# Editing a nanobody against a DUF1801 domain-containing protein

The target is a DUF1801 domain-containing protein from Bacillota.

Target sequence: MKKNEQNVHTYIQSFPAHVQVKLQKLREIIKQCDPDVEEKIAWGVPTFYDHGYLLQIAAYQTYIGFYTNPEALQHFEKRLAPYKTNHKNTTHLPLDVDIDETLIKDMVTYCVQMNRKKSK

Starting nanobody, numbered sequentially rather than by an antibody scheme: QLQLVESGGGLVQAGGSMRLSCAASRNIDIYVGGWHRQAPGKQRELVAKIHGDNLNYADSVKGRFTISRDNTKNTVYLQMNSLKVEDTAVYYCAALAAGSYGDYWGQGTQVTVSS

This is the structural model for those sequences.
Amino acid sequence: MKKNEQNVHTYIQSFPAHVQVKLQKLREIIKQCDPDVEEKIAWGVPTFYDHGYLLQIAAYQTYIGFYTNPEALQHFEKRLAPYKTNHKNTTHLPLDVDIDETLIKDMVTYCVQMNRKKSK
Amino acid sequence: QLQLVESGGGLVQAGGSMRLSCAASRNIDIYVGGWHRQAPGKQRELVAKIHGDNLNYADSVKGRFTISRDNTKNTVYLQMNSLKVEDTAVYYCAALAAGSYGDYWGQGTQVTVSS
């Protein structure tokens, strides 16, 4: 396991089991949507790159912060209506609600496409 | 292109206070912003950050340093109180913006704490 991947693993292992499950699910969805993604700890949290910065995830006491570009929040505004957001780059994924895997896959895929389009 | 400019560094006596400023060249959507420092012979370390709605500090500065933001001026501040000789370092303002290719870094400002 590469050092950066081990550091993300260590971050996840620092939380209670039910938080670990959700963080690992998000991490796996991100890697499925983007097999070329690079992951590391930056700014103390799991950070993902493909043709530049892609997204971050961070666990807090009652939610996981899902940090994407503002275009994604705007594009998915209707589907994000049940979630608390800062209307810029942050969606709160409550720890007591199951992850909407289809929504997350769609958002990650959108972010990947936008990064790769901008790099051309 | 985003540029970050630090100001406010210099020489200060131990136990004193100093305020660093970081001005962004334009108003952009910043995921996380904050301060790192690098002492001679040491690796660069995160000192303080603003990340979404959360503030975080390195254990070595908790209770002594305060990060804040003035959204009207696109400026982030680091208030450093009860300074110790161990706080001597080059302090770098940094930011990660959505859609960027990586972190943006200022040139750094020297903080020297004399005993």

Every structure and outcome here is computed, not measured, with each effect judged by comparing predicted interfaces.

## Round 1: V32→W

In the starting nanobody, which serves as the first template, V32 of CDR1 rests against target W43. With tryptophan in its place, the variant is predicted to underperform the template, and valine stays. No reliable pose emerges, so the new contacts are unknown. The indole may be too bulky to fit beside the target's own tryptophan.

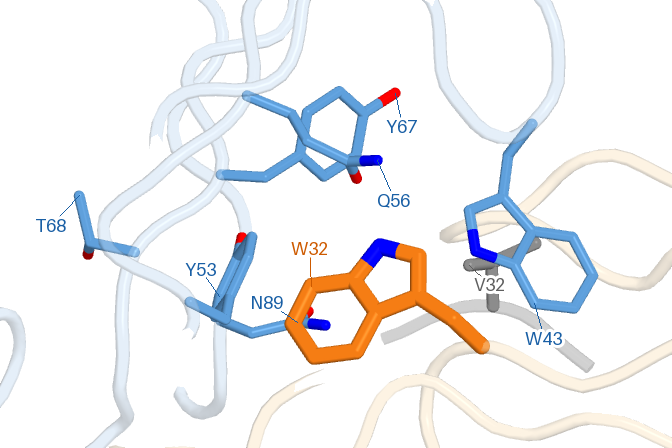
V32→W, with the old side chain in gray, the new one in orange, and target residues including W43, Y53 and Y67 in blue. These views use one predicted model apiece and draw its polar contacts as dashes; only those that persist from model to model count as bonds in the text.

## Round 2: N54→W

N54, in the binder's CDR2, lies against target Y60 and hydrogen-bonds to both Y60 and Y63. Once tryptophan is substituted, the binder is expected to hold the target far more loosely, so the edit is dropped. The complex cannot be modelled with confidence. Possibly the double ring cannot settle beside the two tyrosines.

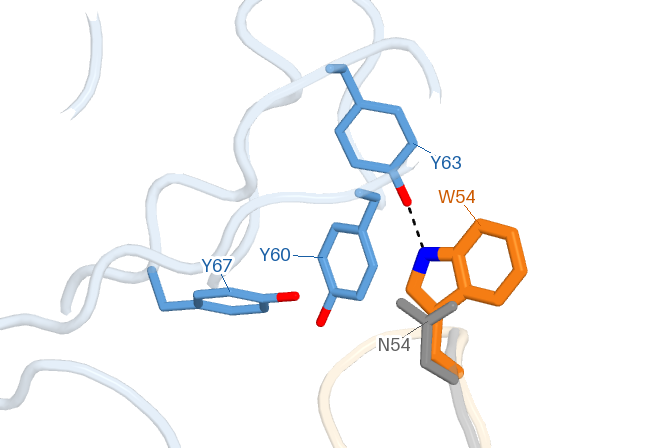
N54→W beside target Y60, Y63 and Y67.

## Round 3: N56→D

The binder's N56, also in CDR2, has no lasting contact with the target. Carrying aspartate here, the binder is predicted to attach more firmly, and this variant becomes the template. D56 lies against target M1 and hydrogen-bonds to its backbone, while framework L46 also reaches M1. A carboxylate may suit the positively charged start of the target chain, though that charge would be absent if the chain extends further in the natural protein.

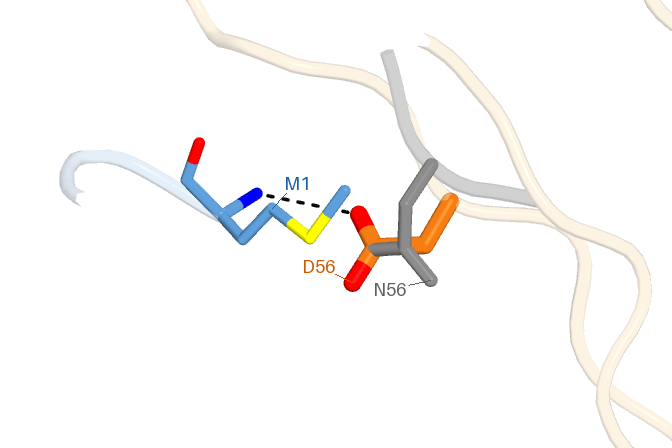
N56→D beside target M1.

## Round 4: G52→P

G52 of CDR2 only grazes target Y67, N86, N89 and T90. With proline, the binder likely ranks below the template, which keeps its glycine. P52 meets target Y67, and binder D53 gains contacts with Y60 and Y67, including a hydrogen bond to the latter. Binder N54, however, loses its bond to target Y63. Proline's restricted backbone may reshape the loop at a cost the added contacts do not repay.

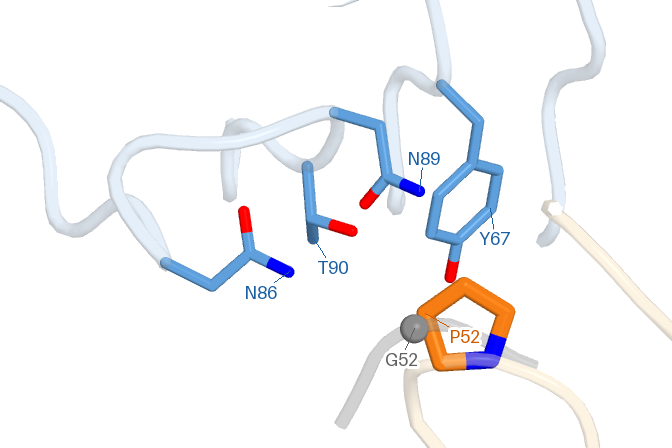
G52→P among target Y67, N86, N89 and T90.

## Round 5: A94→L

A94, at the base of CDR3, sets its methyl group against target W43. When leucine is tried, modelled binding drops sharply, and alanine is retained. There is no dependable pose to inspect, but a reasonable inference is that leucine occupies room needed by the target's indole.

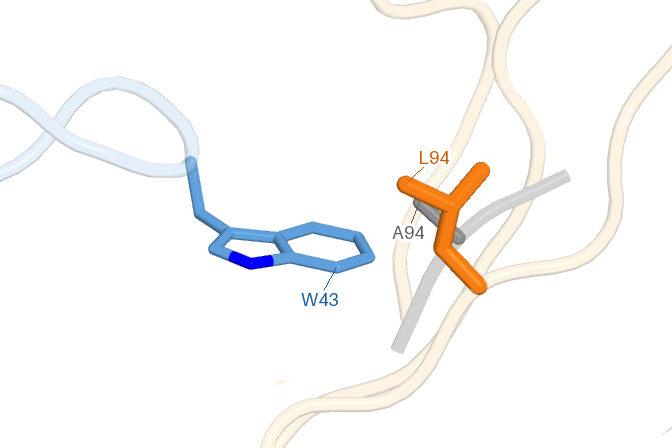
A94→L next to target W43.

## Round 6: D29→F

In the template, D29 of CDR1 forms a salt bridge with target K88. The phenylalanine variant is predicted to outperform the template and replaces it. F29 itself finds no steady partner. The gains appear in CDR3, where A98 forms a backbone hydrogen bond with target Y53, and Y101 reaches target E38 and Y49. The benefit may be indirect, since the contacts at position 29 do not explain it.

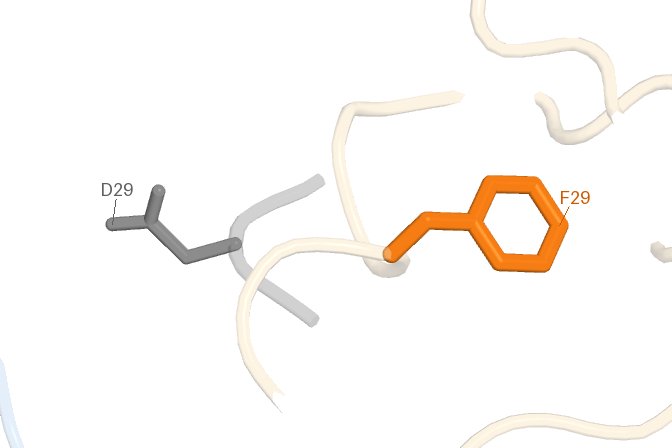
D29→F, with the old binder laid onto the new pose and no target residue near enough to draw.

## Round 7: Y101→F

Y101 of CDR3 touches target E38, Y49, H51 and G52. It hydrogen-bonds to the backbone of target H51 and, through its own backbone, to K40. Once its hydroxyl is removed, the binder is expected to bind about as before, so the template stands.

F101 keeps only the packing against target H51 and G52. Binder H51 leaves target V45 and binder A98 loses its backbone bond, but F29 now meets target P70, K88 and N89. These gains and losses plausibly cancel.

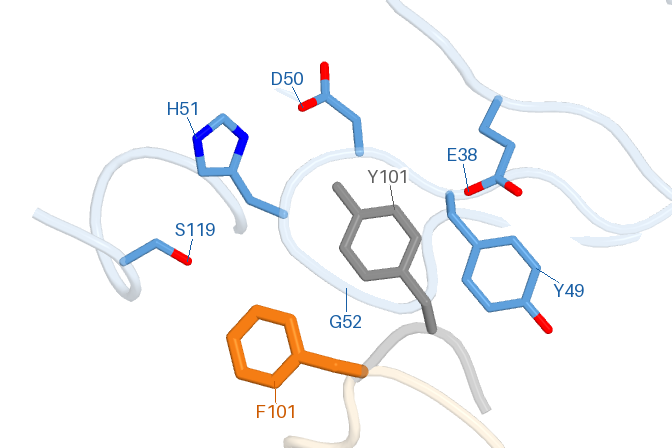
Y101→F with target E38, Y49, H51 and G52.

## Round 8: G34→Y

G34 of CDR1 makes only glancing contact with target W43. Carrying tyrosine, the binder is predicted to attach much less firmly, and the edit is set aside. Its placement on the target is uncertain. As at binder positions 32 and 94, added bulk probably crowds the space that receives W43.

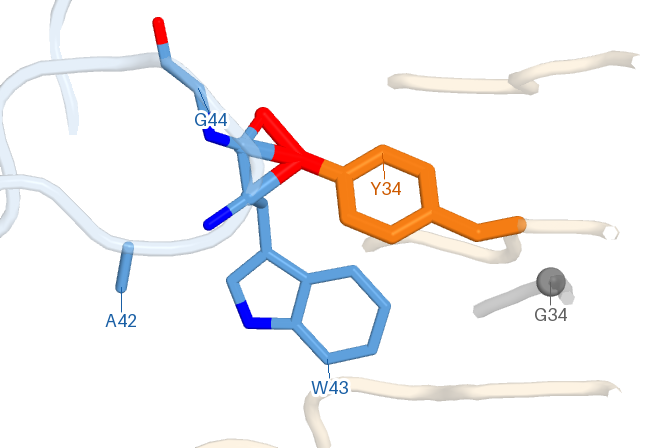
G34→Y near target A42, W43 and G44.

## Round 9: L96→S

L96 of CDR3 leans on the ring of target Y53. With serine, the binder likely ranks far below the template, so leucine remains. S96 hydrogen-bonds to target W43 but gives up the packing against Y53. Binder A98 also loses its bond to Y53, and Y101 parts from target E38. A new polar contact appears to be poor compensation for hydrophobic support of this loop.

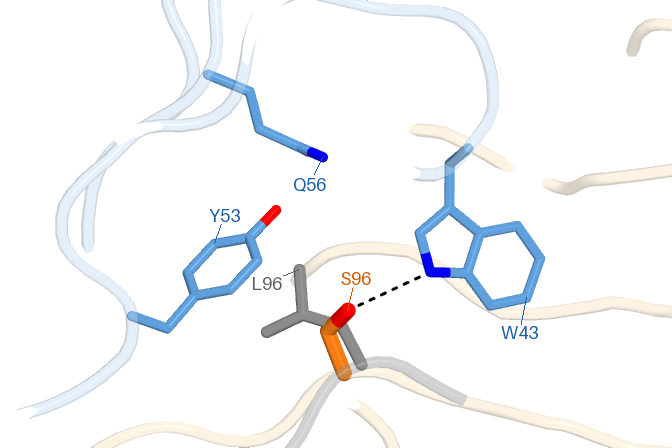
L96→S with target W43, Y53 and Q56.

## Round 10: H51→I and Y101→P

The binder's H51, in CDR2, contacts target V45, Q56 and Y67 and hydrogen-bonds to Q56. Binder Y101 engages target E38, K40, Y49, H51 and G52. When both edits are tried together, computed binding drops, and neither is kept.

I51 retains target V45 and Y67, whereas P101 merely brushes target G52, and binder A98 loses its backbone bond. Removal of the aromatic ring at 101 is a plausible cause, but neither edit is tested alone.

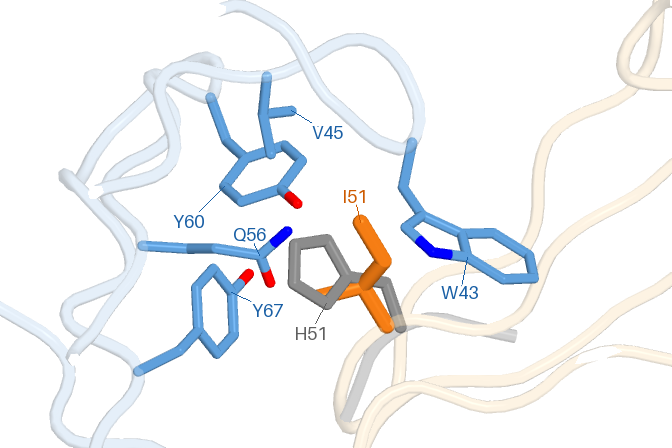
H51→I, one edit of the pair, with target V45, Q56 and Y67.

## Round 11: H51→L

Binder H51, with its hydrogen bond to target Q56 and its packing against V45, Q56 and Y67, now changes alone. In the predictions the leucine variant outperforms the template, and it is carried forward. L51 gives up Q56 but stays against V45 and Y67, while binder N54 gains a hydrogen bond to Y67. A nonpolar side chain probably suits this valine and aromatic ring better than histidine, which is costlier to remove from water.

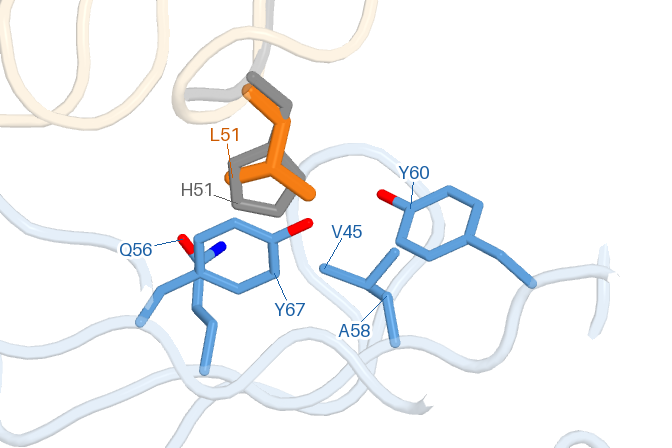
H51→L with target V45, Q56, A58 and Y67.

## Round 12: L96→N

L96 of CDR3 still rests on target Y53. Once asparagine takes its place, the binder is expected to bind more loosely, and the template is unchanged. N96 hardly reaches Y53, binder A98 loses its bond to that residue, and Y101 loses its hydrogen bonds to target K40 and H51. Asparagine is close to leucine in size, so this result and the serine result together suggest a need for nonpolar surface.

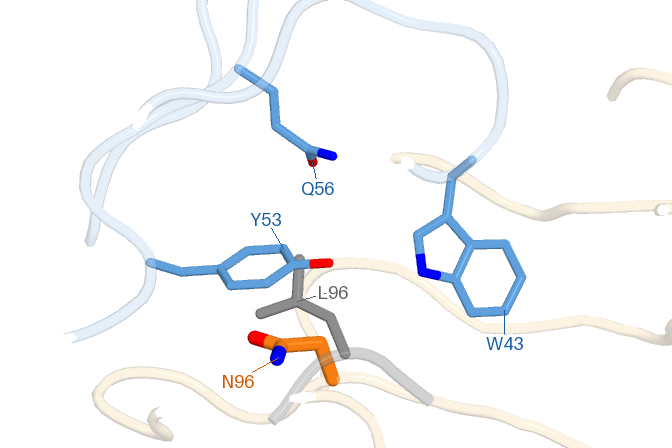
L96→N with target W43, Y53 and Q56.

## Round 13: N54→F

N54 of CDR2 now hydrogen-bonds to target Y60, Y63 and Y67 while lying against Y60. Carrying phenylalanine, the binder is predicted to attach with about equal firmness, and the edit is not adopted. F54 keeps only the packing against Y60. The hydrogen bonds therefore seem replaceable, which suggests that tryptophan's difficulty on the earlier template was one of size or shape.

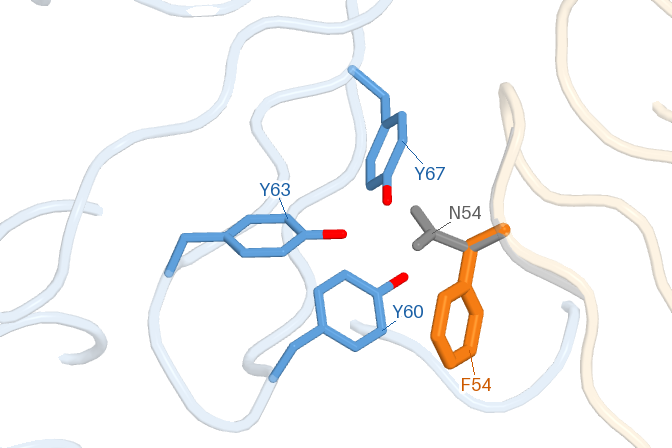
N54→F beside target Y60, Y63 and Y67.

## Round 14: K49→Y

K49 of CDR2 runs alongside target W43 and hydrogen-bonds to its backbone. With tyrosine, the binder likely ranks below the template, so lysine stays. Y49 touches target M1 and W43 but lacks the hydrogen bond. Lysine probably fits because it offers both a flexible hydrocarbon stem for the ring and an amino group for the backbone carbonyl.

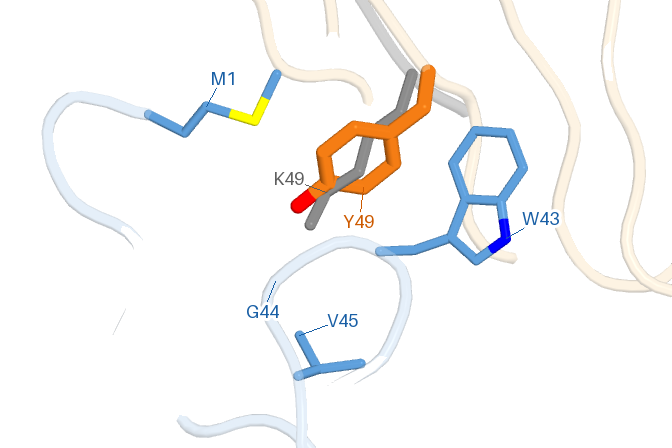
K49→Y with target M1, W43, G44 and V45.

## Round 15: G52→D

The binder's G52 remains in light contact with target Y67, N86, N89 and T90. When aspartate is tried, modelled binding falls, and glycine is kept. D52 meets target Y67 and hydrogen-bonds to H92, but the pose shifts. Binder Y31 leaves target Y53, N69 and P70 for Y67 and a hydrogen bond to Q56. Like proline, aspartate seems to gain local contacts by disturbing others.

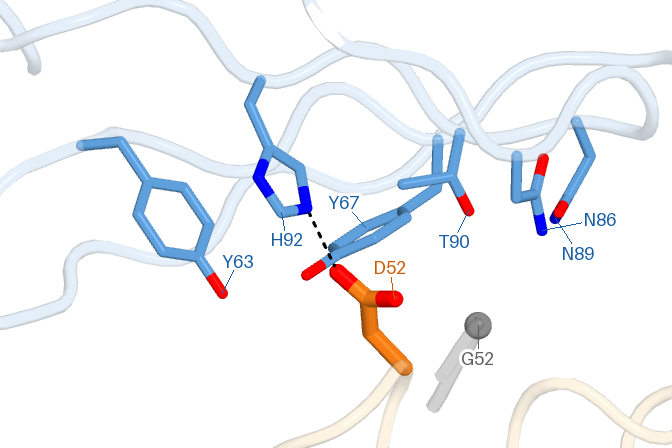
G52→D with target Y67, N86, N89, T90 and H92.

## Round 16: Y31→P and N54→V

Y31 of CDR1 lies against target Y53, N69 and P70. N54 of CDR2 rests on target Y60 and bonds to Y60, Y63 and Y67. The double variant is predicted to outperform the template, and both edits are carried forward.

P31 keeps target Y53 and V54 keeps Y60. Binder F29 settles against target N69, P70 and N89, although A98 loses its backbone bond. The smaller residue at 31 may make room for F29, and valine may suit the face of Y60, but their contributions cannot be separated.

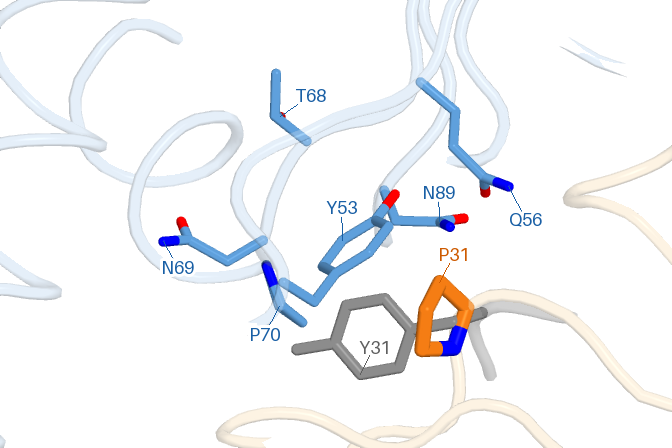
Y31→P, one edit of the pair, with target Y53, N69, P70 and N89.

## Round 17: P31→T

The template's P31 sits against target Y53. Once threonine is introduced, the binder is expected to hold the target more loosely, so proline stays. T31 still touches Y53, and binder L96 gains contact with target W43, but F29 loses target N69. Proline's rigidity may help hold CDR1 in a shape that presents F29 to the target.

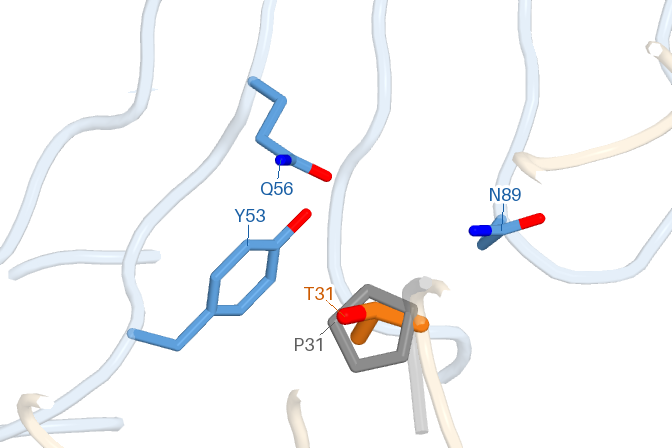
P31→T near target Y53, Q56 and N89.

## Round 18: V32→F

V32 of CDR1 continues to flank target W43. Carrying phenylalanine, the binder is predicted to attach far less firmly, and valine is retained. F32 still contacts W43, while binder F29 loses target N69, a change that hardly explains so large a drop. Taken with the tryptophan variant, it suggests that aromatic side chains are too bulky here.

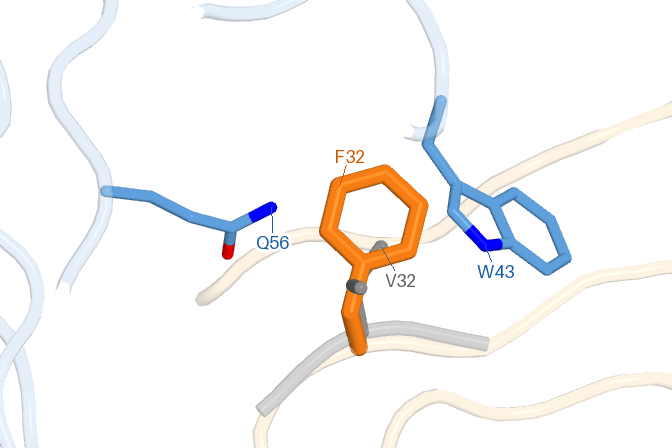
V32→F beside target W43 and Q56.

## The design with D29→F, Y31→P, H51→L, N54→V and N56→D

The best design overall is the template from round 16. It ranks far above the starting nanobody in the predictions, and its interface is modelled with confidence.

Its sequence: QLQLVESGGGLVQAGGSMRLSCAASRNIFIPVGGWHRQAPGKQRELVAKILGDVLDYADSVKGRFTISRDNTKNTVYLQMNSLKVEDTAVYYCAALAAGSYGDYWGQGTQVTVSS

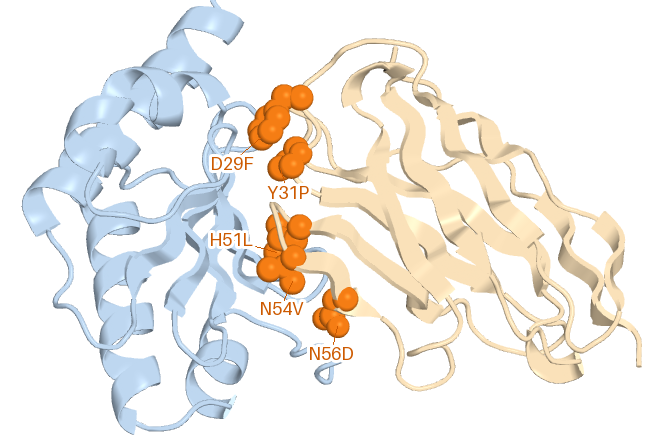
The whole final complex, with the target in pale blue, the binder in pale orange and side chains that differ from the start as orange spheres.

## What this target wants from a binder

The predictions favor a binder that surrounds target W43 without crowding it. Binder V32, H36, L46, K49, A94 and D103 enclose this residue, with K49 and D103 supplying hydrogen bonds. Small residues are preferred at binder positions 32, 34 and 94, and lysine is preferred over tyrosine at 49.

Around the target's tyrosines, the predictions favor modest nonpolar side chains: binder L96 and P31 against Y53, and L51 against Y67 and nearby V45. Binder position 54, facing target Y60, accepts asparagine, phenylalanine or, alongside P31, valine. Binder S100 pairs its backbone with that of target Y53.

Elsewhere, the favored design places binder F29 against target Y53, N69, P70 and N89, an aromatic ring at 101 against target H51 and G52, and aspartate at 56 beside target M1.

The edits to avoid, by these predictions, are added bulk around target W43, polar replacements for binder L96, tryptophan at 54, and proline or aspartate in place of binder G52. An extra hydrogen bond is not enough to favor an edit when it displaces existing packing.